Minibinder variants against L-2,4-diaminobutyric acid acetyltransferase

Target, L-2,4-diaminobutyric acid acetyltransferase from Bacillota: MLLSEEAKSGITVLEKKDVILRAPTVEDGGEVWKLIKHTGVLDLNSSYSYLMWCTFFSETSIVAEAGNQIVGFVSAFIQPKSPNTIFIWQVAIDASYRGEGLASKLLKTLFNRRNIRNVRYLEATIGPSNRASQALFYKLARDLSTDCNVTPCFIEEQFPEEGHEEELLFRIGPINPALTGSKTPASRH

Starting minibinder, 86 residues: PNFEAFSKAFDELFNLYFDDGNDQSMPGFSDEDIELALQVLQAYYEATRASPEDAQAIINRIKSLLSKIKDPEAKELAQKMLKALN

This is the structural model for those sequences.
Amino acid sequence: MLLSEEAKSGITVLEKKDVILRAPTVEDGGEVWKLIKHTGVLDLNSSYSYLMWCTFFSETSIVAEAGNQIVGFVSAFIQPKSPNTIFIWQVAIDASYRGEGLASKLLKTLFNRRNIRNVRYLEATIGPSNRASQALFYKLARDLSTDCNVTPCFIEEQFPEEGHEEELLFRIGPINPALTGSKTPASRH
Amino acid sequence: PNFEAFSKAFDELFNLYFDDGNDQSMPGFSDEDIELALQVLQAYYEATRASPEDAQAIINRIKSLLSKIKDPEAKELAQKMLKALN
Repeated sequence: MLLSEEAKSGITVLEKKDVILRAPTVEDGGEVWKLIKHTGVLDLNSSYSYLMWCTFFSETSIVAEAGNQIVGFVSAFIQPKSPNTIFIWQVAIDASYRGEGLASKLLKTLFNRRNIRNVRYLEATIGPSNRASQALFYKLARDLSTDCNVTPCFIEEQFPEEGHEEELLFRIGPINPALTGSKTPASRH
Repeated sequence: PNFEAFSKAFDELFNLYFDDGNDQSMPGFSDEDIELALQVLQAYYEATRASPEDAQAIINRIKSLLSKIKDPEAKELAQKMLKALN
């Protein structure tokens, strides 16, 4: 977003507030709902669902906060059938914060949390027409120097509504948290 | 080849089109150019995983894709990437 870049350069009036990345709390659920609604393009789920994400999945989800405003959100869960795999449900960035790499930073920060240290794979389902999400996942795989495998997952016939496209499974990994957290010379065996 | 310059211009192109996780057409950007940028990203990822022998063919495809981008802002970034590959 060009406006957000110019706002950052307008230092004589106001600077954008520093962005803090943290686990959500139940108090964030309403602000997350507003963030999703304000995008105008993401599927807006019930406000109840965002309260549940911010409460019961707080340890696998992440928010970006700037000056008491939620400007980024990732909802995710560790898959019960595949506990080494985290599934990413929604990624949302406030329009004023686009173009700054925030979505990638949220995902990388989430993956490096100590409480999910046994997770080695990151997955999402992405429709063929959702080019931005595909791009995010390919860039993430490049940045982490690992594989991005794409396979069928939900076919059109499984959706009861007409015209719903298939959803492809994007699987990134294996990811070694030690490699994503720091680099040390010499002792990699 | 100037891989640092390529990577910087690539990240700017990515941020221009894709940095919000949404499937949204940007005002002033053609659907064709957004699709070309995605194909460049896919090819670049493939090149980072390819053997040196296979990488040159992928790099040539990246050059071809970059040459087709028409939106003025994206085209400036594409030209920086083309120069970096040559």

The site centered on a target helix that included Arg131, Ala135, Tyr138 and Arg142. The binder laid its first two helices against it, with the second extending to target residues Thr146 to Cys148. The loop between those helices met the target's loops around Val41 and from Arg98 to Gly101. Every structure here was predicted and every binding outcome inferred from those structures, with nothing measured.

Each design was made from, and compared with, the baseline, meaning the best design up to that point. The starting sequence was the initial baseline. Residues belong to the binder unless identified as the target's.

The first design combined histidine in place of Asp23, tryptophan in place of Gln42 and leucine in place of Tyr45, and was predicted to destabilize the complex strongly. In the baseline, Asp23 rested against target Asn130 and Gln42 against target Tyr138. Tyr45 covered a target patch including Tyr138, Ala141 and Arg142, and hydrogen-bonded to the target backbone at Thr146 and Cys148. Leucine lacks both the ring and the hydroxyl, but the variant could not be placed reliably, and the loss could not be assigned to any one substitution.

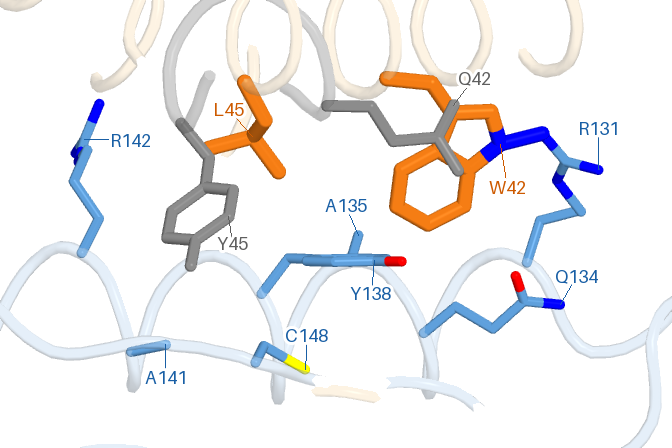
Leucine in place of Tyr45 and tryptophan in place of Gln42, with old side chains gray, new ones orange, and target residues including Tyr138, Ala141 and Arg142 blue. Dashes in these pictures mark polar contacts in a single prediction; the text goes by what most predictions agree on, which may be fewer bonds.

Tyrosine in place of Ile34 was predicted to destabilize the complex greatly. Ile34, in the second helix, had lain against target Arg131, which also formed salt bridges with binder residues Asp31 and Glu35. A large ring may have crowded that arrangement, although no dependable pose was available to show it.

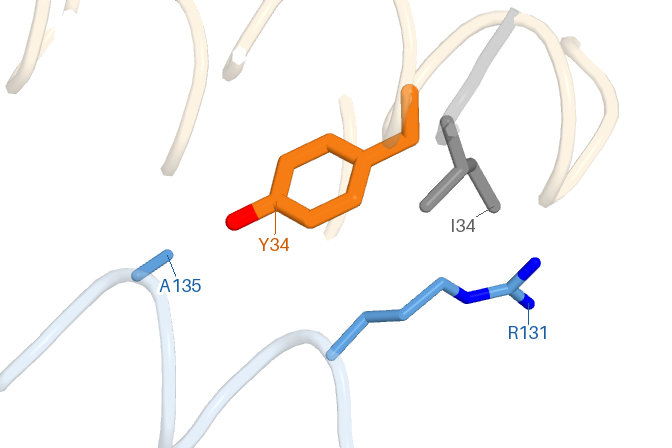
Tyrosine in place of Ile34, laid onto the baseline pose beside target Arg131 and Ala135.

With isoleucine in place of Phe18, histidine in place of Asn22 and isoleucine in place of Gln24, the prediction was a much less stable complex. Phe18, in the first helix, had contacted target Arg131, Ala132 and Ala135. In the loop, Asn22 had touched target Val41 and Leu42, and Gln24 the same valine. The variant's position was uncertain, and the three effects could not be separated.

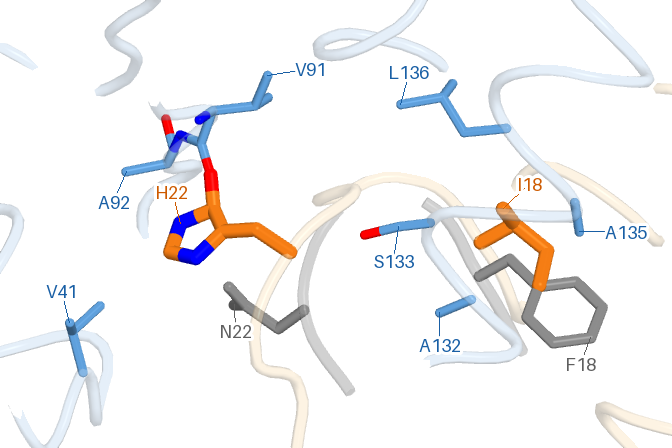
Histidine in place of Asn22 and isoleucine in place of Phe18, with target residues including Val41, Ala132 and Ala135.

Tryptophan in place of Tyr45 was predicted to leave stability about the same. The indole still lay against target Ala141, Arg142, Asp147 and Cys148 and bonded to the backbone of target Thr146. It gave up the contact with target Tyr138 and the hydrogen bond to target Cys148, while Asn22 lost touch with target Leu42. Another aromatic hydrogen-bond donor could apparently do much of the tyrosine's job. The baseline kept Tyr45.

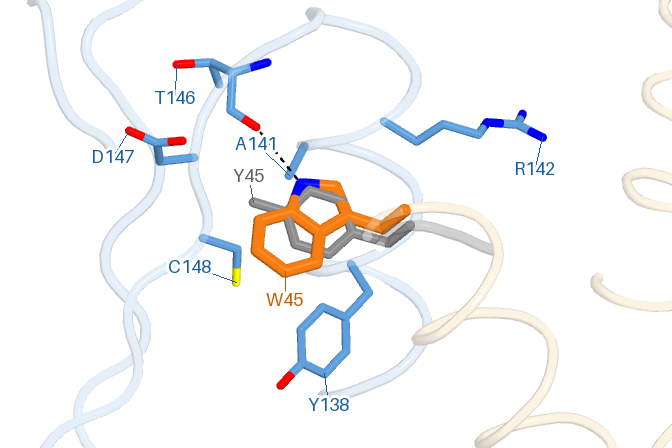
Tryptophan in place of Tyr45, among target Tyr138, Ala141, Arg142 and Thr146 to Cys148.

Arginine in place of Phe18 was predicted to destabilize the complex severely. The phenyl ring had covered target Ala132 and Ala135 next to target Arg131. No trustworthy pose emerged, but this largely nonpolar patch probably needed the ring and would be a poor home for another positive charge.

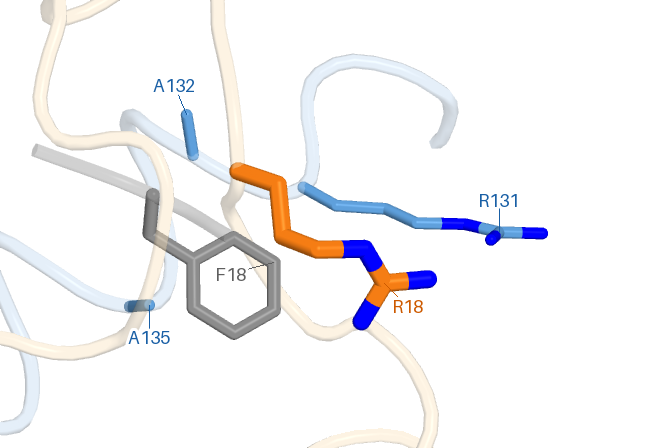
Arginine in place of Phe18, with target Arg131, Ala132 and Ala135.

For leucine in place of Gln42, a large destabilization was predicted. Gln42 had leaned on target Tyr138 from the second helix, and the variant had no well-defined placement. Leucine can ordinarily sit against an aromatic ring, so the old contact did not explain the result.

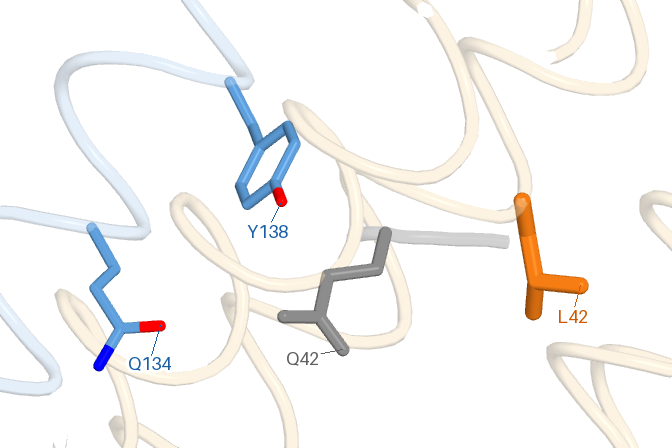
Leucine in place of Gln42, laid onto the baseline pose near target Gln134 and Tyr138.

Tryptophan in place of Asp20 was predicted to destabilize the complex. Asp20, in the loop, had lain against target Arg98 and formed a salt bridge with it. The variant could not be positioned with confidence, but the bulky indole may have fitted this stretch of loop poorly.

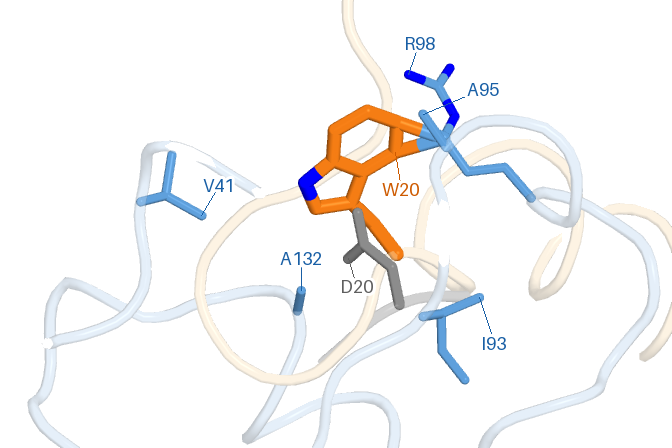
Tryptophan in place of Asp20, with target residues including Ile93, Ala95 and Arg98.

A design with asparagine in place of Asp11, isoleucine in place of Gln42 and valine in place of Glu73 was predicted to destabilize the complex sharply. It removed the charge that had paired Asp11, in the first helix, with target Arg142, and again set an aliphatic side chain opposite target Tyr138. Glu73, in the fourth helix, had made no consistent contact with the target. The new contacts could not be determined, nor could each substitution's share of the loss.

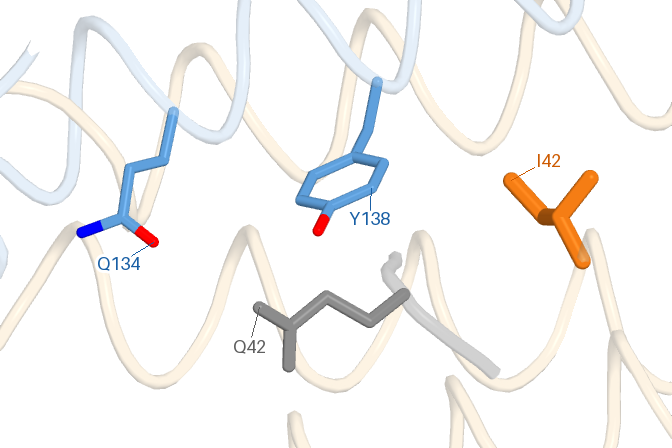
Isoleucine in place of Gln42, laid onto the baseline pose near target Gln134 and Tyr138.

With proline in place of Phe18, the complex was predicted to be far less stable. Proline has no backbone amide hydrogen and may have distorted the first helix. Like arginine, it also removed the aromatic ring from target Arg131, Ala132 and Ala135. That shared loss was a plausible cause, though neither variant gave a reliable pose.

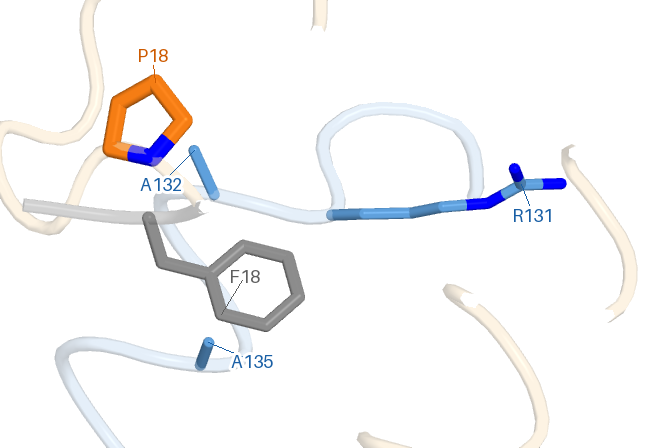
Proline in place of Phe18, with target Arg131, Ala132 and Ala135.

Histidine in place of Asp11 was predicted to destabilize the complex. Its new contacts were uncertain, but a mostly neutral histidine would be a poor replacement in the salt bridge with target Arg142, suggesting that the negative charge mattered.

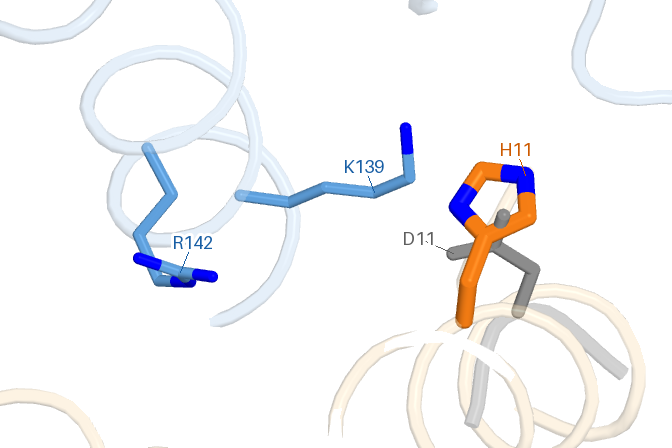
Histidine in place of Asp11, with target Lys139 and Arg142.

Glutamate in place of Asn15 left the predicted stability essentially unchanged. Asn15, in the first helix, had touched target Gly99, and the longer glutamate reached target Gly101 as well. Glycines offer little surface and no opposite charge, which may be why the extra reach made little difference. Asn15 stayed in the baseline.

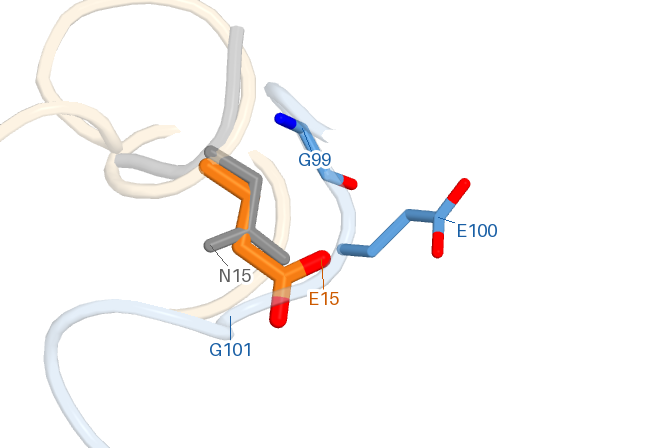
Glutamate in place of Asn15, beside target Gly99, Glu100 and Gly101.

Methionine in place of Phe3, serine in place of Asp20 and serine in place of Thr48 were together predicted to stabilize the complex. Position 3, in the first helix, had no lasting target contact before or after. Ser20 remained against target Arg98 without the salt bridge, and Ser48, in the second helix, settled against target Arg142, which the threonine had only grazed. Asp11 moved its salt bridge from target Arg142 to target Lys139, and Phe10 also left that arginine. No single substitution could be credited, and all three entered the baseline.

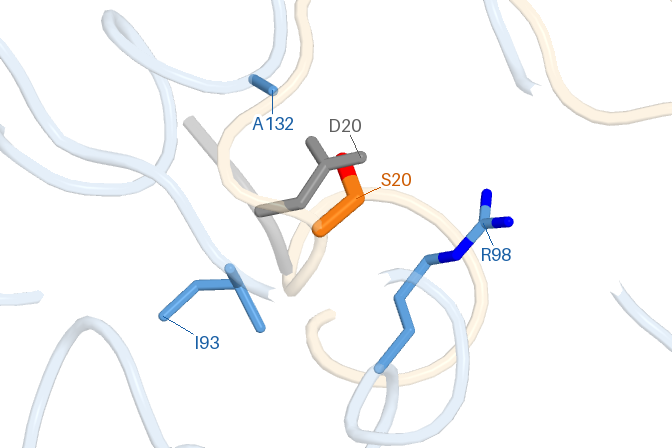
Serine in place of Asp20, with target Ile93, Arg98 and Ala132.

Proline in place of Ser25 was predicted to stabilize the complex greatly. The serine had only brushed target Arg131, and the proline made similarly faint contact with target Arg131 and Ala132. The gains lay elsewhere in the loop: the Ser20 backbone hydrogen-bonded to target Arg98, the Gly21 backbone to that of target Ile93, and Asp23 to target Asn130. Leu41 meanwhile lost contact with target Tyr138 and Lys139. Proline restricts backbone rotation and may have held the loop in a shape suited to those bonds. This design became the baseline.

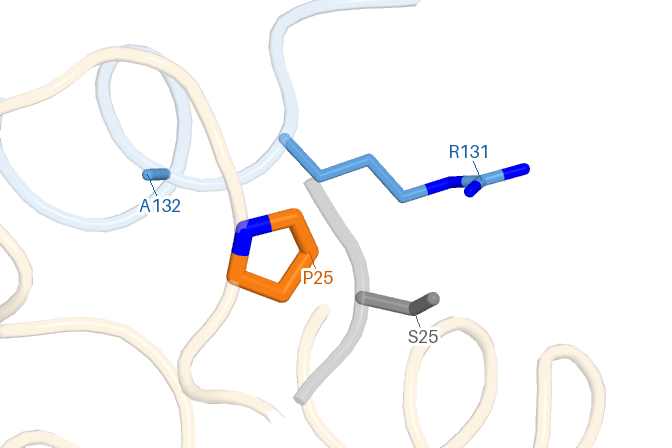
Proline in place of Ser25, with the old binder laid onto the new pose beside target Arg131 and Ala132.

For glycine in place of Asp23, the prediction was a strong destabilization. Asp23 had rested against target Leu42 and Asn130 and hydrogen-bonded to target Asn130 and Ser133, whereas glycine merely skimmed target Asn130, Ala132 and Ser133. The backbone bond between Gly21 and target Ile93 also disappeared, as did the contact of Asn22 with target Leu42. Removing the side chain probably both cost an anchor and loosened the loop.

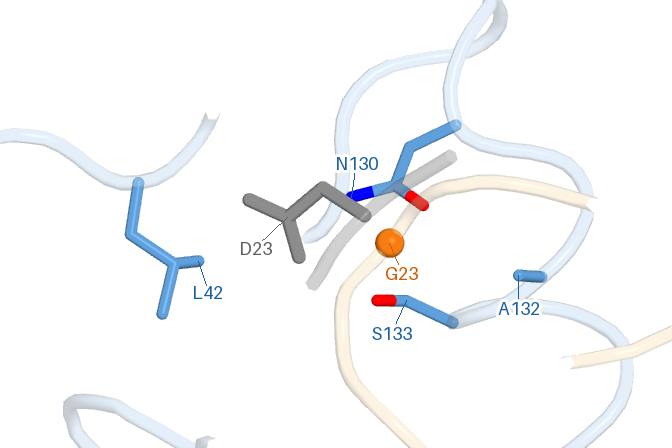
Glycine in place of Asp23, with target Leu42, Asn130, Ala132 and Ser133.

Lysine in place of Ser7, tyrosine in place of Asp23 and glutamine in place of Leu38 were jointly predicted to destabilize the complex. In the first helix, Lys7 formed a salt bridge with target Asp143, where serine had only grazed target Pro185. Tyr23 still lay against target Leu42 and Asn130, but exchanged the aspartate's hydrogen bonds for backbone bonds to target Arg131 and Ala132. In the second helix, Gln38 hydrogen-bonded to target Arg131 but lost the leucine's packing against target Arg131, Gln134 and Ala135. Phe18 came away from target Arg131 and Ala132, and Gly21 from target Ile93, although Asp19, Pro25 and Met26 gained contacts. Lost nonpolar packing may have outweighed the gains, but the substitutions were not tested separately.

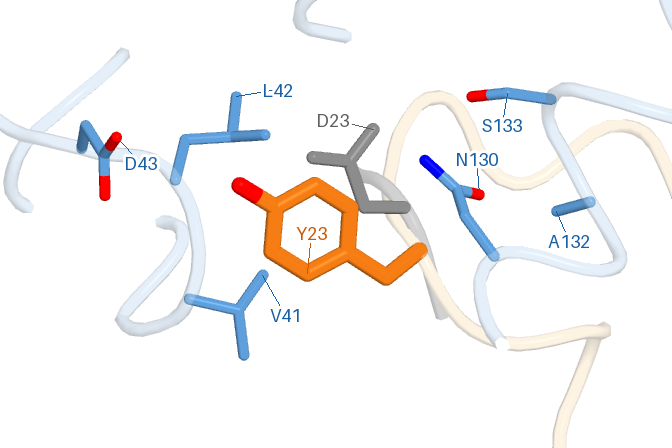
Tyrosine in place of Asp23, with target residues including Leu42, Asn130, Ala132 and Ser133.

Phenylalanine in place of Asn22 was predicted to destabilize the complex. The ring kept the asparagine's contacts with target Val41 and Leu42 and traded target Thr39 for target Arg98. Asn15 gained interactions with target Glu100 and Gly101, but Gly21 lost its hydrogen bond to target Ile93, Asp23 its bond to target Asn130, and Gln24 its contact with target Val41. The larger side chain may have pushed its neighbors out of position.

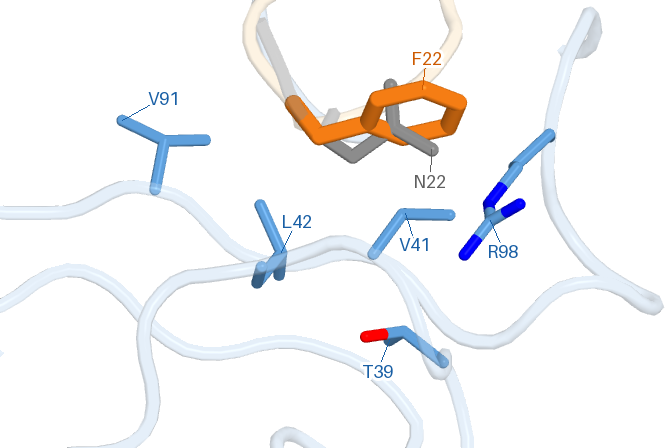
Phenylalanine in place of Asn22, with target Thr39, Val41, Leu42, Val91 and Arg98.

Threonine in place of Leu41 was predicted to stabilize the complex. Both side chains lay against target Ala135 from the second helix. Asp19 gained a hydrogen bond to the backbone of target Leu102 and Tyr45 a contact with target Arg142, while Glu35 lost its salt bridge with target Arg131. The smaller residue may have let the helices settle differently, though its own contact did not explain the gain. The substitution was carried into the baseline.

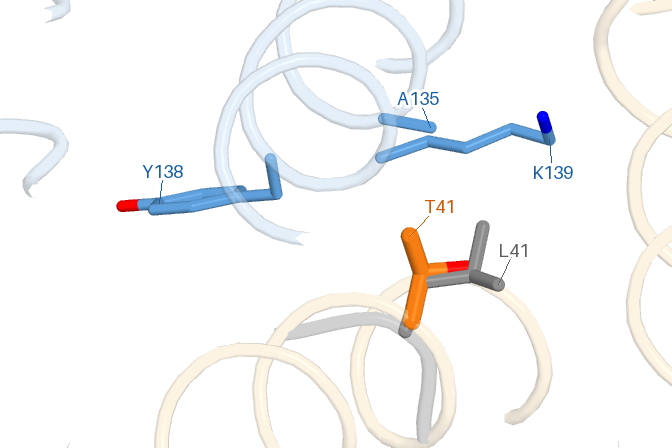
Threonine in place of Leu41, with target Ala135, Tyr138 and Lys139.

The best design overall carried Met3, Ser20, Pro25, Thr41 and Ser48. It was predicted to form a far more stable complex than the starting binder, with a confidently modelled interface.

Its sequence: PNMEAFSKAFDELFNLYFDSGNDQPMPGFSDEDIELALQVTQAYYEASRASPEDAQAIINRIKSLLSKIKDPEAKELAQKMLKALN

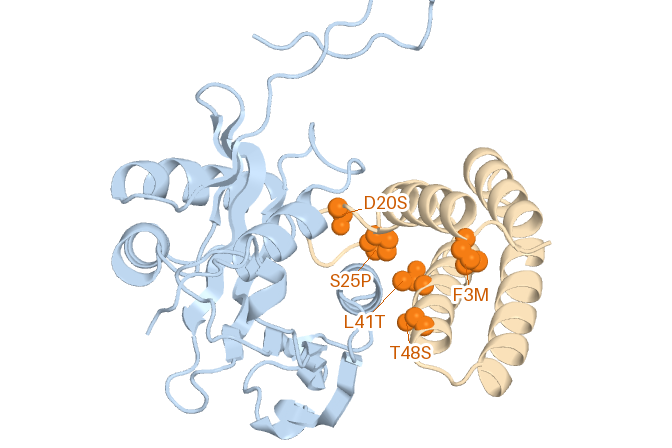
The whole final complex, with the target pale blue, the binder pale orange and the side chains that differ from the start shown as orange spheres.

Along the target helix, the predictions favored nonpolar packing around target Ala135 from Phe14, Phe18 and Leu38, with a compact threonine at position 41. Position 18 did best with its aromatic ring, and arginine and proline were strongly disfavored there. Isoleucine was preferred to tyrosine at position 34, and glutamine to leucine at position 42. Position 45 suited an aromatic side chain able to hydrogen-bond to the target backbone, either tyrosine or tryptophan. At the edges, the best design paired Asp11 with target Lys139, Asp31 with target Arg131 and Arg49 with target Asp147, although only the first of these was varied.

In the loop, the predictions favored small polar side chains and a restrained backbone. Asp19, never varied, bonded to the target backbone from Gly99 to Ala103, while Ser20 met target Arg98, Asn22 lay against target Val41 and Leu42, and Asp23 bonded to target Asn130. Proline at position 25 appeared to support this arrangement. The choices to avoid there, by prediction, were bulky aromatics at positions 20 and 22 and glycine at position 23.